The target is ejaculatory bulb-specific protein 3 from bees (Anthophila).

Target sequence: MLFAIFAITFAEEEEKYSSKYDDIDIDEILANPKLRNQYLDCYLGRKPCLTADAKYFKDKFPEAMATKCKKCTDKQVIFFDKAVSWFTENEPENWKKIVETAIRDAQNKEKE

Starting minibinder sequence: MSEAEKAMKEAIEEARRRGLTGPSDIHDLVQPVLEKFSKEEIKEVIKYVEEVKKEAEGKDLPDEIMLVLMLLNLVISL

Backbone model:
């Protein structure tokens, strides 16, 4: 009985992404062209992901977009919102590439 | 056209009418379609949206069409 009650209560609670990398400085990343482009190139698959946080957020970004950040920590909501806003406002062609990559990767995953 | 495709057409027309191009606004318009229809019905909606995209080929692709296509593909891949 206790497991059933706990499982029902726990099943209503949404699991969040790990907070292990919540200490990144998204404003510093976006303001620095070299750093920003390293993250962008990692996401687009043009270059290896150089840091664990870049790999982690690359792996979570598609689901975060699909779910309106349902599983994001409060800091991660801010991270993705700032990143999306920055690219849509400042580099719309790169924003289109980010979207196209998400489409392509999702279609490839469906084929597996 | 299926009920799912008709619902998606109406959502796209609403986005265009309101000039909505942001990911959050587009997600809000698409969410009722995602919640109401099965994964298999959503796969047919993807084909419909791909045809809408094809009609825009050779022009700048409208942001709402790209975002709709992204959201549909992401959801069915989860």
């Amino acid at each position: 009985m206790l497991f059933a009650i706990f499982a029902i209560t726990f099943a209503e609670e949404e699991e969040k992404y790990s907070s292990k990398y919540d200490d990144i400085d998204i404003d510093e990343i976006l303001a620095n062209p070299k750093l920003r482009n390293q993250y962008l190139d990692c996401y687009l698959g043009r270059k290896p992901c150089l840091t664990a946080d870049a790999k982690y957020f690359k792996d979570k970004f598609p689901e975060a977009m699909a779910t309106k950040c349902k599983k994001c920590t409060d800091k991660q909501v801010i991270f993705f919102d700032k990143a999306v806003s920055w690219f849509t406002e400042n580099e719309p062609e790169n924003w289109k590439k980010i979207v196209e990559t998400a489409i392509r990767d999702a279609q490839n995953k469906e084929k597996e | 056209m299926s009920e799912a495709e008709k619902a998606m057409k109406e959502a796209i027309e609403e986005a265009r009418r309101r000039g909505l191009t942001g990911p959050s606004d587009i997600h809000d318009l698409v969410q009722p379609v995602l919640e109401k229809f099965s994964k298999e019905e959503i796969k047919e909606v993807i084909k419909y949206v791909e045809e809408v995209k094809k009609e825009a080929e050779g022009k700048d692709l409208p942001d709402e069409i790209m975002l709709v296509l992204m959201l549909l593909n992401l959801v069915i891949s989860l």

All structures and effects on binding described here are computed predictions, not measurements.

## Step 1: binder positions 74 and 77

With glutamine in place of Leu74 and phenylalanine in place of Ser77, the complex is predicted to be far less stable. Gln74 stays against the target's Pro62 and Ala66 and adds a hydrogen bond to its Ala102 backbone, while Phe77 trades a backbone hydrogen bond with target Lys109 for contact with Glu110. A polar amide may suit that nonpolar patch poorly, or the ring may be too bulky. The starting design stays.

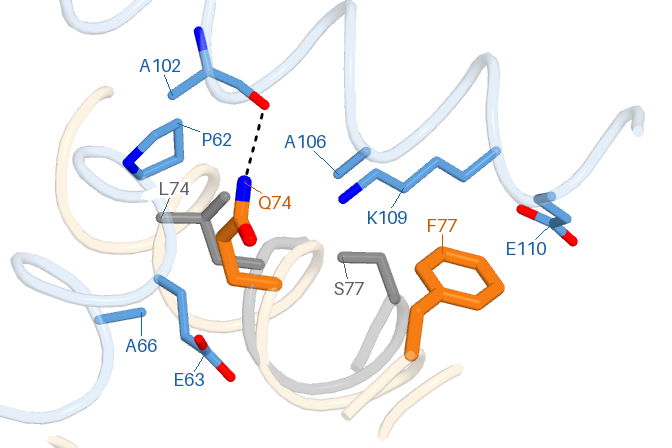
Glutamine in place of Leu74 and phenylalanine in place of Ser77 near target Pro62, Ala66 and Ala106, with old side chains gray, new ones orange and target residues blue. Here and below, any dashes link polar atoms that lie close in one sampled model; the description keeps to bonds found in a majority of the models.

## Step 2: binder positions 71 and 74

Methionine in place of Leu71 and isoleucine in place of Leu74 are evaluated together, and they help predicted binding. Leu71 only grazes the target, whereas the longer, flexible Met71 rests on its Ala66. Ile74 keeps leucine's contacts with target Pro62 and Ala66. Closer nonpolar packing plausibly outweighs the hydrogen bonds lost by binder Ser24 and His27. Both mutations are carried forward.

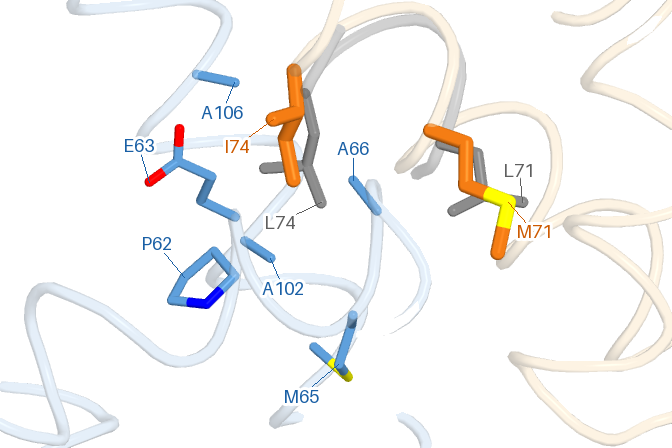
Methionine in place of Leu71 and isoleucine in place of Leu74, near target Pro62, Met65 and Ala66.

## Step 3: binder positions 27 and 50

Carrying leucine in place of both His27 and Glu50, the binder is predicted to bind far worse than the best design so far. Leu27 keeps target Lys68 but exchanges Thr67 for Ala66, which binder Met71 no longer contacts. Leu50 loses glutamate's faint contact with target Gln107. Either site may prefer a polar side chain, and both mutations are dropped.

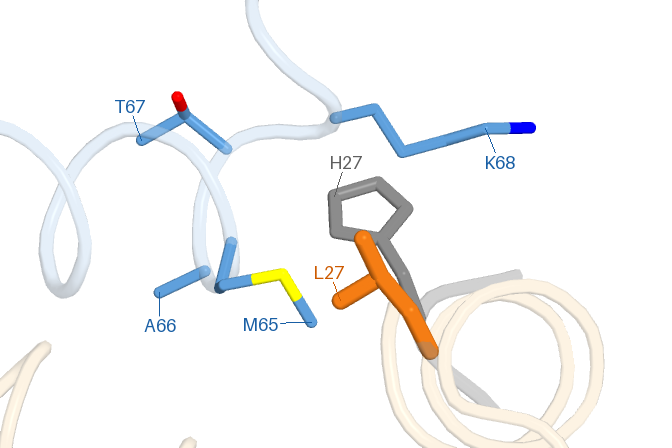
Leucine in place of His27, near target Ala66, Thr67 and Lys68.

## Step 4: binder position 66

Leucine in place of Met66, compared with the best design so far, gives better predicted binding. The side chain moves from the target's Val99 and Glu100 to its Lys96, which also gains a backbone hydrogen bond with binder Leu61. The shorter, less flexible leucine may let the neighboring binder loop settle closer. This mutation is kept.

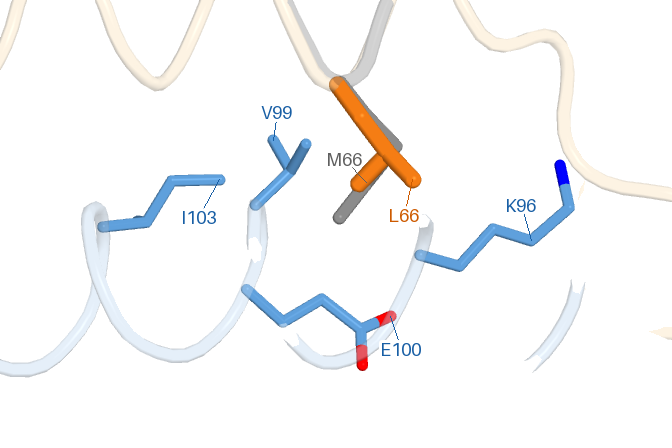
Leucine in place of Met66, near target Lys96, Val99 and Glu100.

## Step 5: binder positions 73 and 77

For the variant with leucine in place of Asn73 and glutamine in place of Ser77, we'd expect stronger binding than for the best design so far. Leu73 gives up a hydrogen bond to target Gln107 but lies against both it and Ile103. Gln77 hydrogen-bonds to the backbone of target Ala106, a residue serine scarcely reaches. Binder Leu66 also gains target Val99 and Ile103, suggesting a more continuous hydrophobic face along the fourth helix. Both mutations are carried forward.

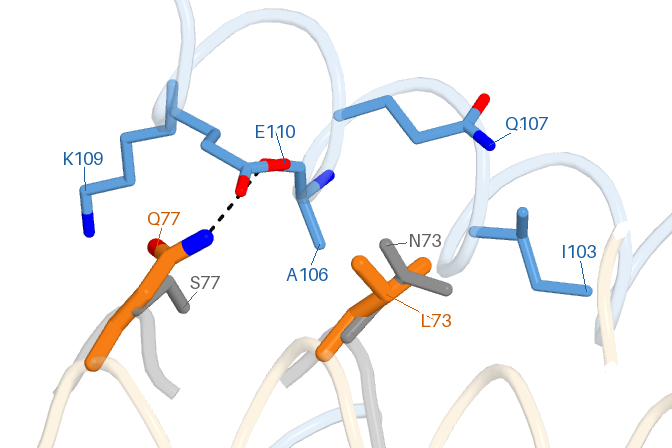
Leucine in place of Asn73 and glutamine in place of Ser77, near target Ile103, Ala106 and Gln107.

## Step 6: binder positions 50 and 74

The thing to know about aspartate in place of Glu50 with leucine in place of Ile74 is that the pair greatly weakens the predicted interaction. Aspartate, one carbon shorter, loses the hydrogen bond Glu50 now makes to target Gln107. Leu74 exchanges target Glu63 for Ala106, and binder Leu78 loses Glu63 too. Either reach or shape could be responsible, and neither mutation is kept.

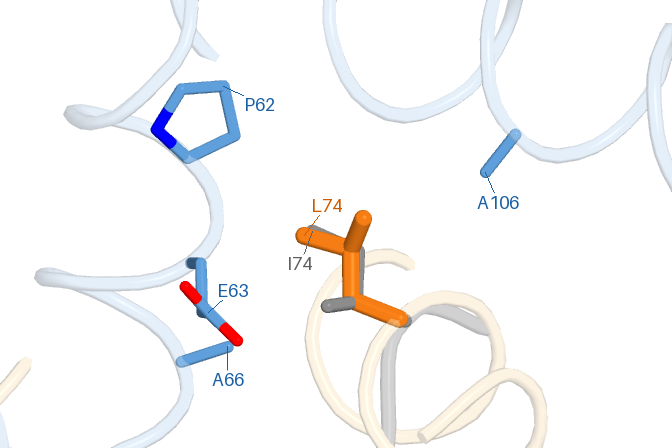
Leucine in place of Ile74, near target Pro62, Glu63, Ala66 and Ala106.

## Step 7: binder positions 74 and 77

With leucine in place of Ile74 and histidine in place of Gln77, the modelled complex is less stable. Leu74 again loses target Glu63, while His77 hydrogen-bonds to target Glu110 instead of the Ala106 backbone. The repeated loss hints that isoleucine's branching fits better, though neither step tests it alone. The pair is set aside.

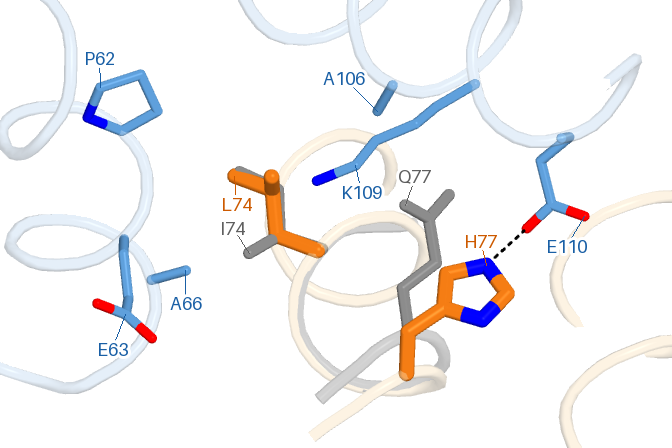
Leucine in place of Ile74 and histidine in place of Gln77, near target Glu63, Ala106 and Glu110.

## Step 8: binder positions 28 and 62

Evaluated together, asparagine in place of Asp28 and leucine in place of the binder's Pro62 hurt predicted binding badly. Beforehand, Asp28 forms a salt bridge with target Lys68, and the proline just brushes target Lys96. The variant cannot be placed reliably, so its contacts are unknown. Losing the charge or loosening the loop could each matter, and both mutations are discarded.

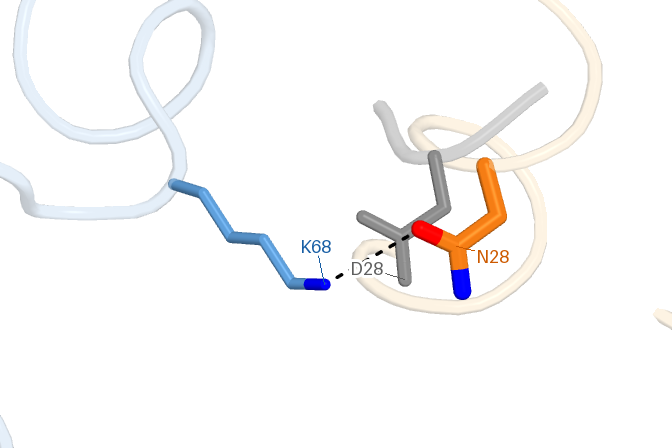
Asparagine in place of Asp28, with target Lys68.

## Step 9: binder positions 27 and 71

Carrying glutamine in place of His27 and phenylalanine in place of Met71, the binder is expected to bind far worse than the best design so far. Gln27 loses target Thr67 but hydrogen-bonds to the backbone of Met65 and Ala66. Phe71 shifts from target Ala66 to Met65, and binder Met70 also loses Ala66. The new hydrogen bonds apparently cannot offset the disturbed packing, and neither mutation stays.

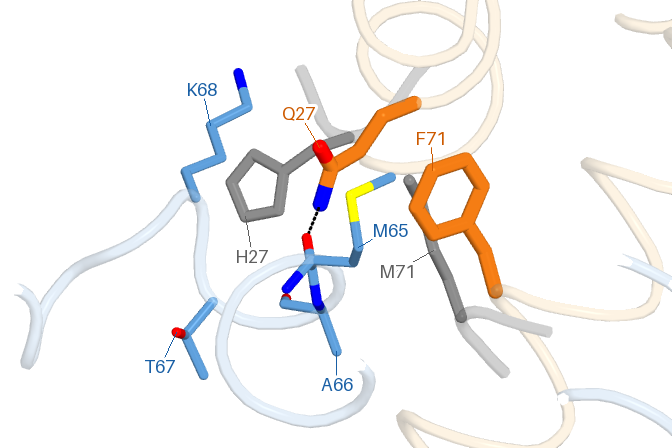
Glutamine in place of His27 and phenylalanine in place of Met71, near target Met65, Ala66 and Lys68.

## Step 10: binder positions 66 and 70

Methionine in place of Leu66 with phenylalanine in place of Met70, set against the best design so far, gives much worse predicted binding. Met66 loses target Ile103, Phe70 exchanges target Val99 for Pro62, and binder Asp63 loses its salt bridge to target Lys96. Undoing step 4 probably contributes, and a rigid ring may fit less well than methionine. The pair is dropped.

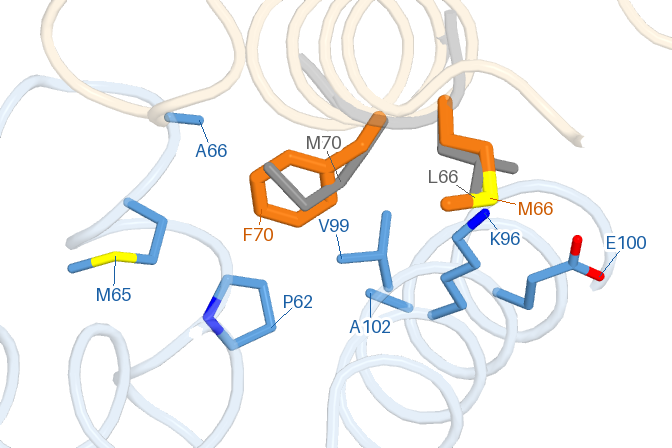
Methionine in place of Leu66 and phenylalanine in place of Met70, near target Pro62, Lys96 and Val99.

## Step 11: binder position 67

For alanine in place of Leu67, we'd expect far weaker binding than for the best design so far. Leu67 rests on target Val99, while the alanine variant has no dependable bound arrangement. Trimming leucine to a methyl group may leave a cavity at the interface or within the binder. Leucine stays.

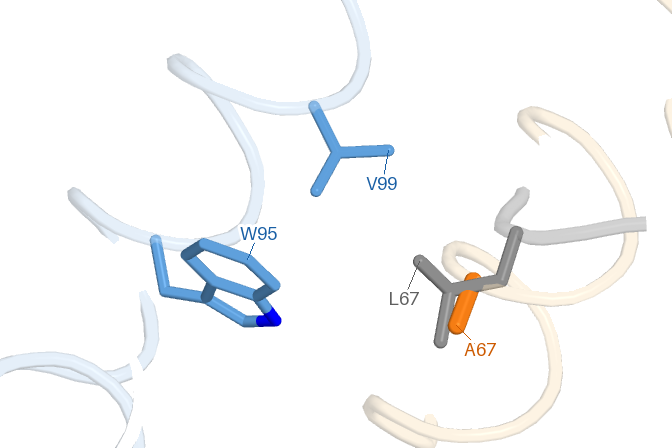
Alanine in place of Leu67, with target Trp95 and Val99.

## Step 12: binder positions 74 and 78

The point about valine in place of Ile74 with tryptophan in place of Leu78 is that they weaken the modelled interaction. Val74 retains target Pro62, Glu63 and Ala66, and Trp78 retains Glu63, so their contacts do not explain the result. Elsewhere, binder Met70 loses target Ala66, perhaps a sign of looser packing. Neither mutation is kept.

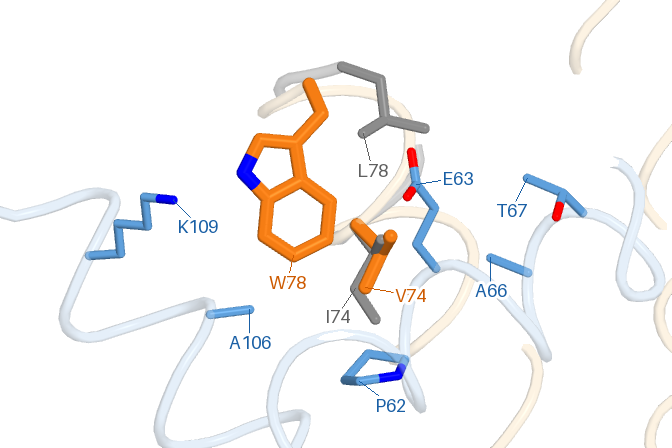
Valine in place of Ile74 and tryptophan in place of Leu78, near target Pro62, Glu63 and Ala66.

## Step 13: binder positions 28 and 69

With alanine in place of Asp28 and aspartate in place of Leu69, the complex is computed to be much less stable. Ala28 cannot keep the salt bridge to target Lys68, and Asp69 puts a charge where leucine meets the target's nonpolar Ile103. Both are plausible penalties. The binder shifts, losing hydrogen bonds to target Gln107 and Lys96, and the pair is discarded.

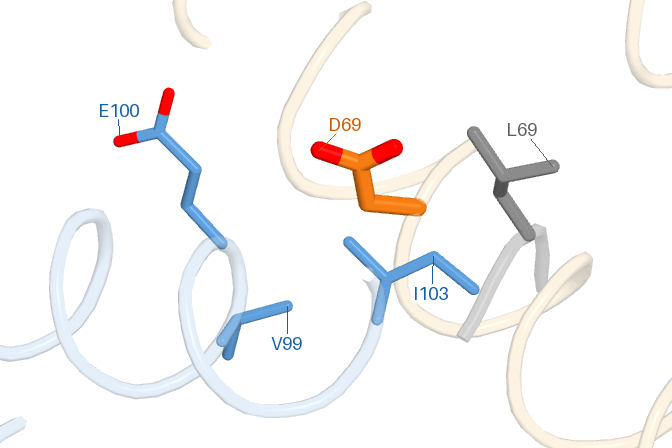
Aspartate in place of Leu69, near target Val99, Glu100 and Ile103.

## Step 14: binder position 66

Binding is evaluated for tyrosine in place of Leu66, which is predicted to hurt it severely. Tyrosine keeps leucine's partners and even adds a hydrogen bond to target Glu100. However, binder Leu61 and Asp63 lose their bonds to target Lys96, and binder Met70 loses target Ala66. The large ring seems to gain a local bond at its neighbors' expense, and leucine stays.

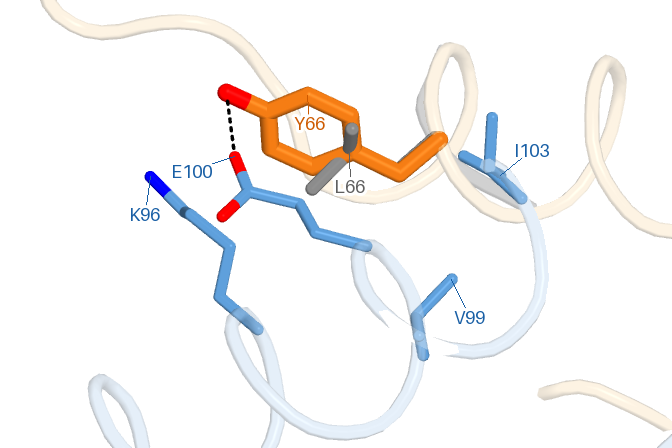
Tyrosine in place of Leu66, near target Lys96, Val99, Glu100 and Ile103.

## Step 15: binder position 78

Carrying valine in place of Leu78, the binder is predicted to bind worse than the best design so far. This terminal leucine lies against target Glu63, which valine hardly reaches. The shorter side chain is the likely cause, and the mutation is dropped.

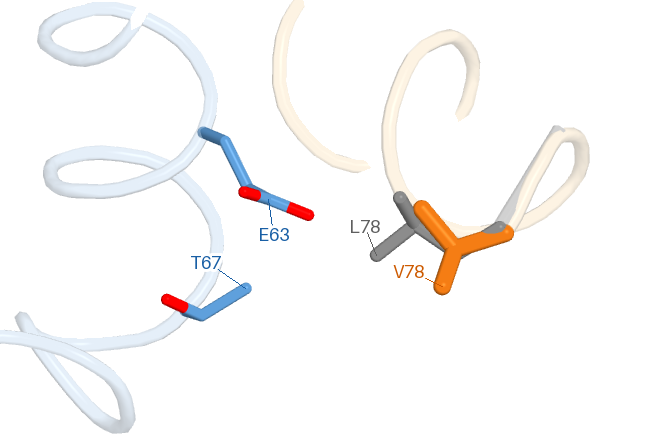
Valine in place of Leu78, near target Glu63 and Thr67.

## Step 16: binder positions 66 and 71

Tyrosine in place of Leu66 with phenylalanine in place of Met71 comes out far worse in predicted binding than the best design so far. Tyr66 loses target Lys96, as does the backbone of binder Leu61. Phe71 adds target Met65 and keeps Ala66, but binder Met70 loses Ala66. Tyrosine alone is costly in step 14, so phenylalanine's share is unclear. Neither is kept.

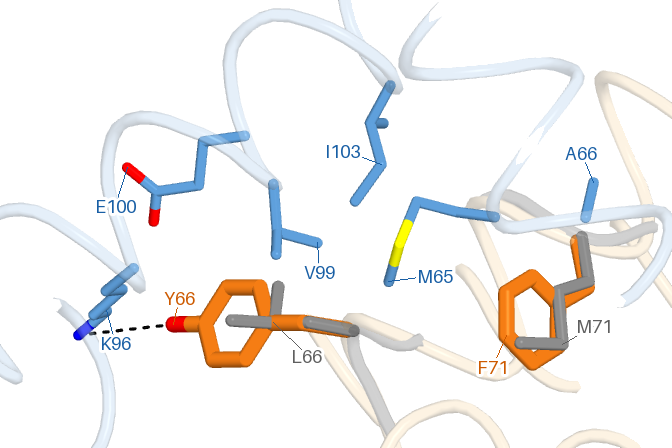
Tyrosine in place of Leu66 and phenylalanine in place of Met71, near target Met65, Ala66 and Lys96.

## Step 17: binder positions 27 and 78

For the variant with aspartate in place of His27 and lysine in place of Leu78, we'd expect much weaker binding than for the best design so far. Asp27 keeps target Lys68 but loses Thr67, and Lys78 retains little of leucine's contact with target Glu63. Each new charge lies near an opposite one without forming a salt bridge, so packing seems lost for little return. Both are set aside.

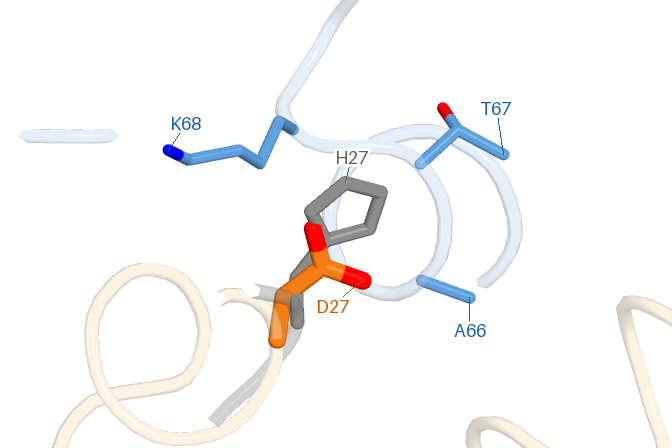
Aspartate in place of His27, near target Ala66, Thr67 and Lys68.

## Step 18: binder positions 23 and 66

The thing to know about leucine in place of Pro23 with phenylalanine in place of Leu66 is that they sharply weaken the predicted interaction. Leu23 adds target Met65 to proline's contacts with Val84 and Trp95, but Phe66 loses target Lys96 and Val99. As with tyrosine, binder Leu61 loses its hydrogen bond and Met70 leaves target Ala66, which points to the ring without clearing Leu23. Both mutations are dropped.

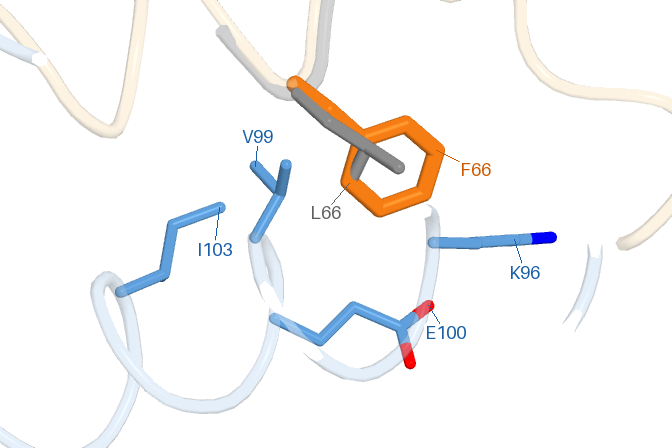
Phenylalanine in place of Leu66, near target Lys96, Val99, Glu100 and Ile103.

## What this target wants from a binder

The best design overall comes from step 5 and is predicted to bind far better than the start, with a confidently modelled interface. Its new residues are Leu66, Met71, Leu73, Ile74 and Gln77.

Final sequence: MSEAEKAMKEAIEEARRRGLTGPSDIHDLVQPVLEKFSKEEIKEVIKYVEEVKKEAEGKDLPDEILLVLMMLLIVIQL

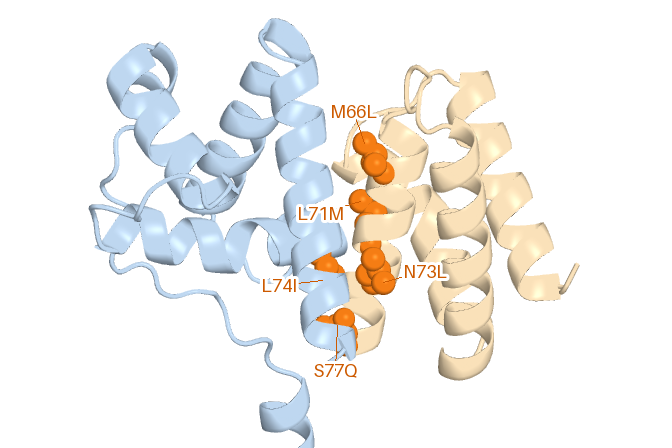
The whole final complex, with the target pale blue, the binder pale orange and side chains that differ from the start as orange spheres.

The predictions favor a hydrophobic, nonaromatic face on the binder's fourth helix. Leu66, Leu67, Leu69 and Leu73 cover the target's Val99 and Ile103, Met71 and Ile74 meet its Ala66, and flexible Met70 spans both patches. At the edges, binder Pro23 rests on target Val84 and Trp95, and binder Leu78 has the length to reach target Glu63.

Around this core, the favored design pairs binder His27 with target Thr67 and Lys68, and binder Asp28 and Asp63 with target Lys68 and Lys96, respectively. The binder's Leu61 backbone also holds Lys96, while its long polar Glu50 and Gln77 reach target Gln107 and the Ala106 backbone.

Single mutations argue most directly against tyrosine at binder position 66 and against shortening Leu67 or Leu78. Paired mutations suggest, less surely, avoiding aromatic rings at binder positions 70 and 71, a charge at 69, a polar residue at 74, and replacing His27, Asp28 or Glu50. In these predictions, an extra hydrogen bond seldom makes up for disturbing the fit around it.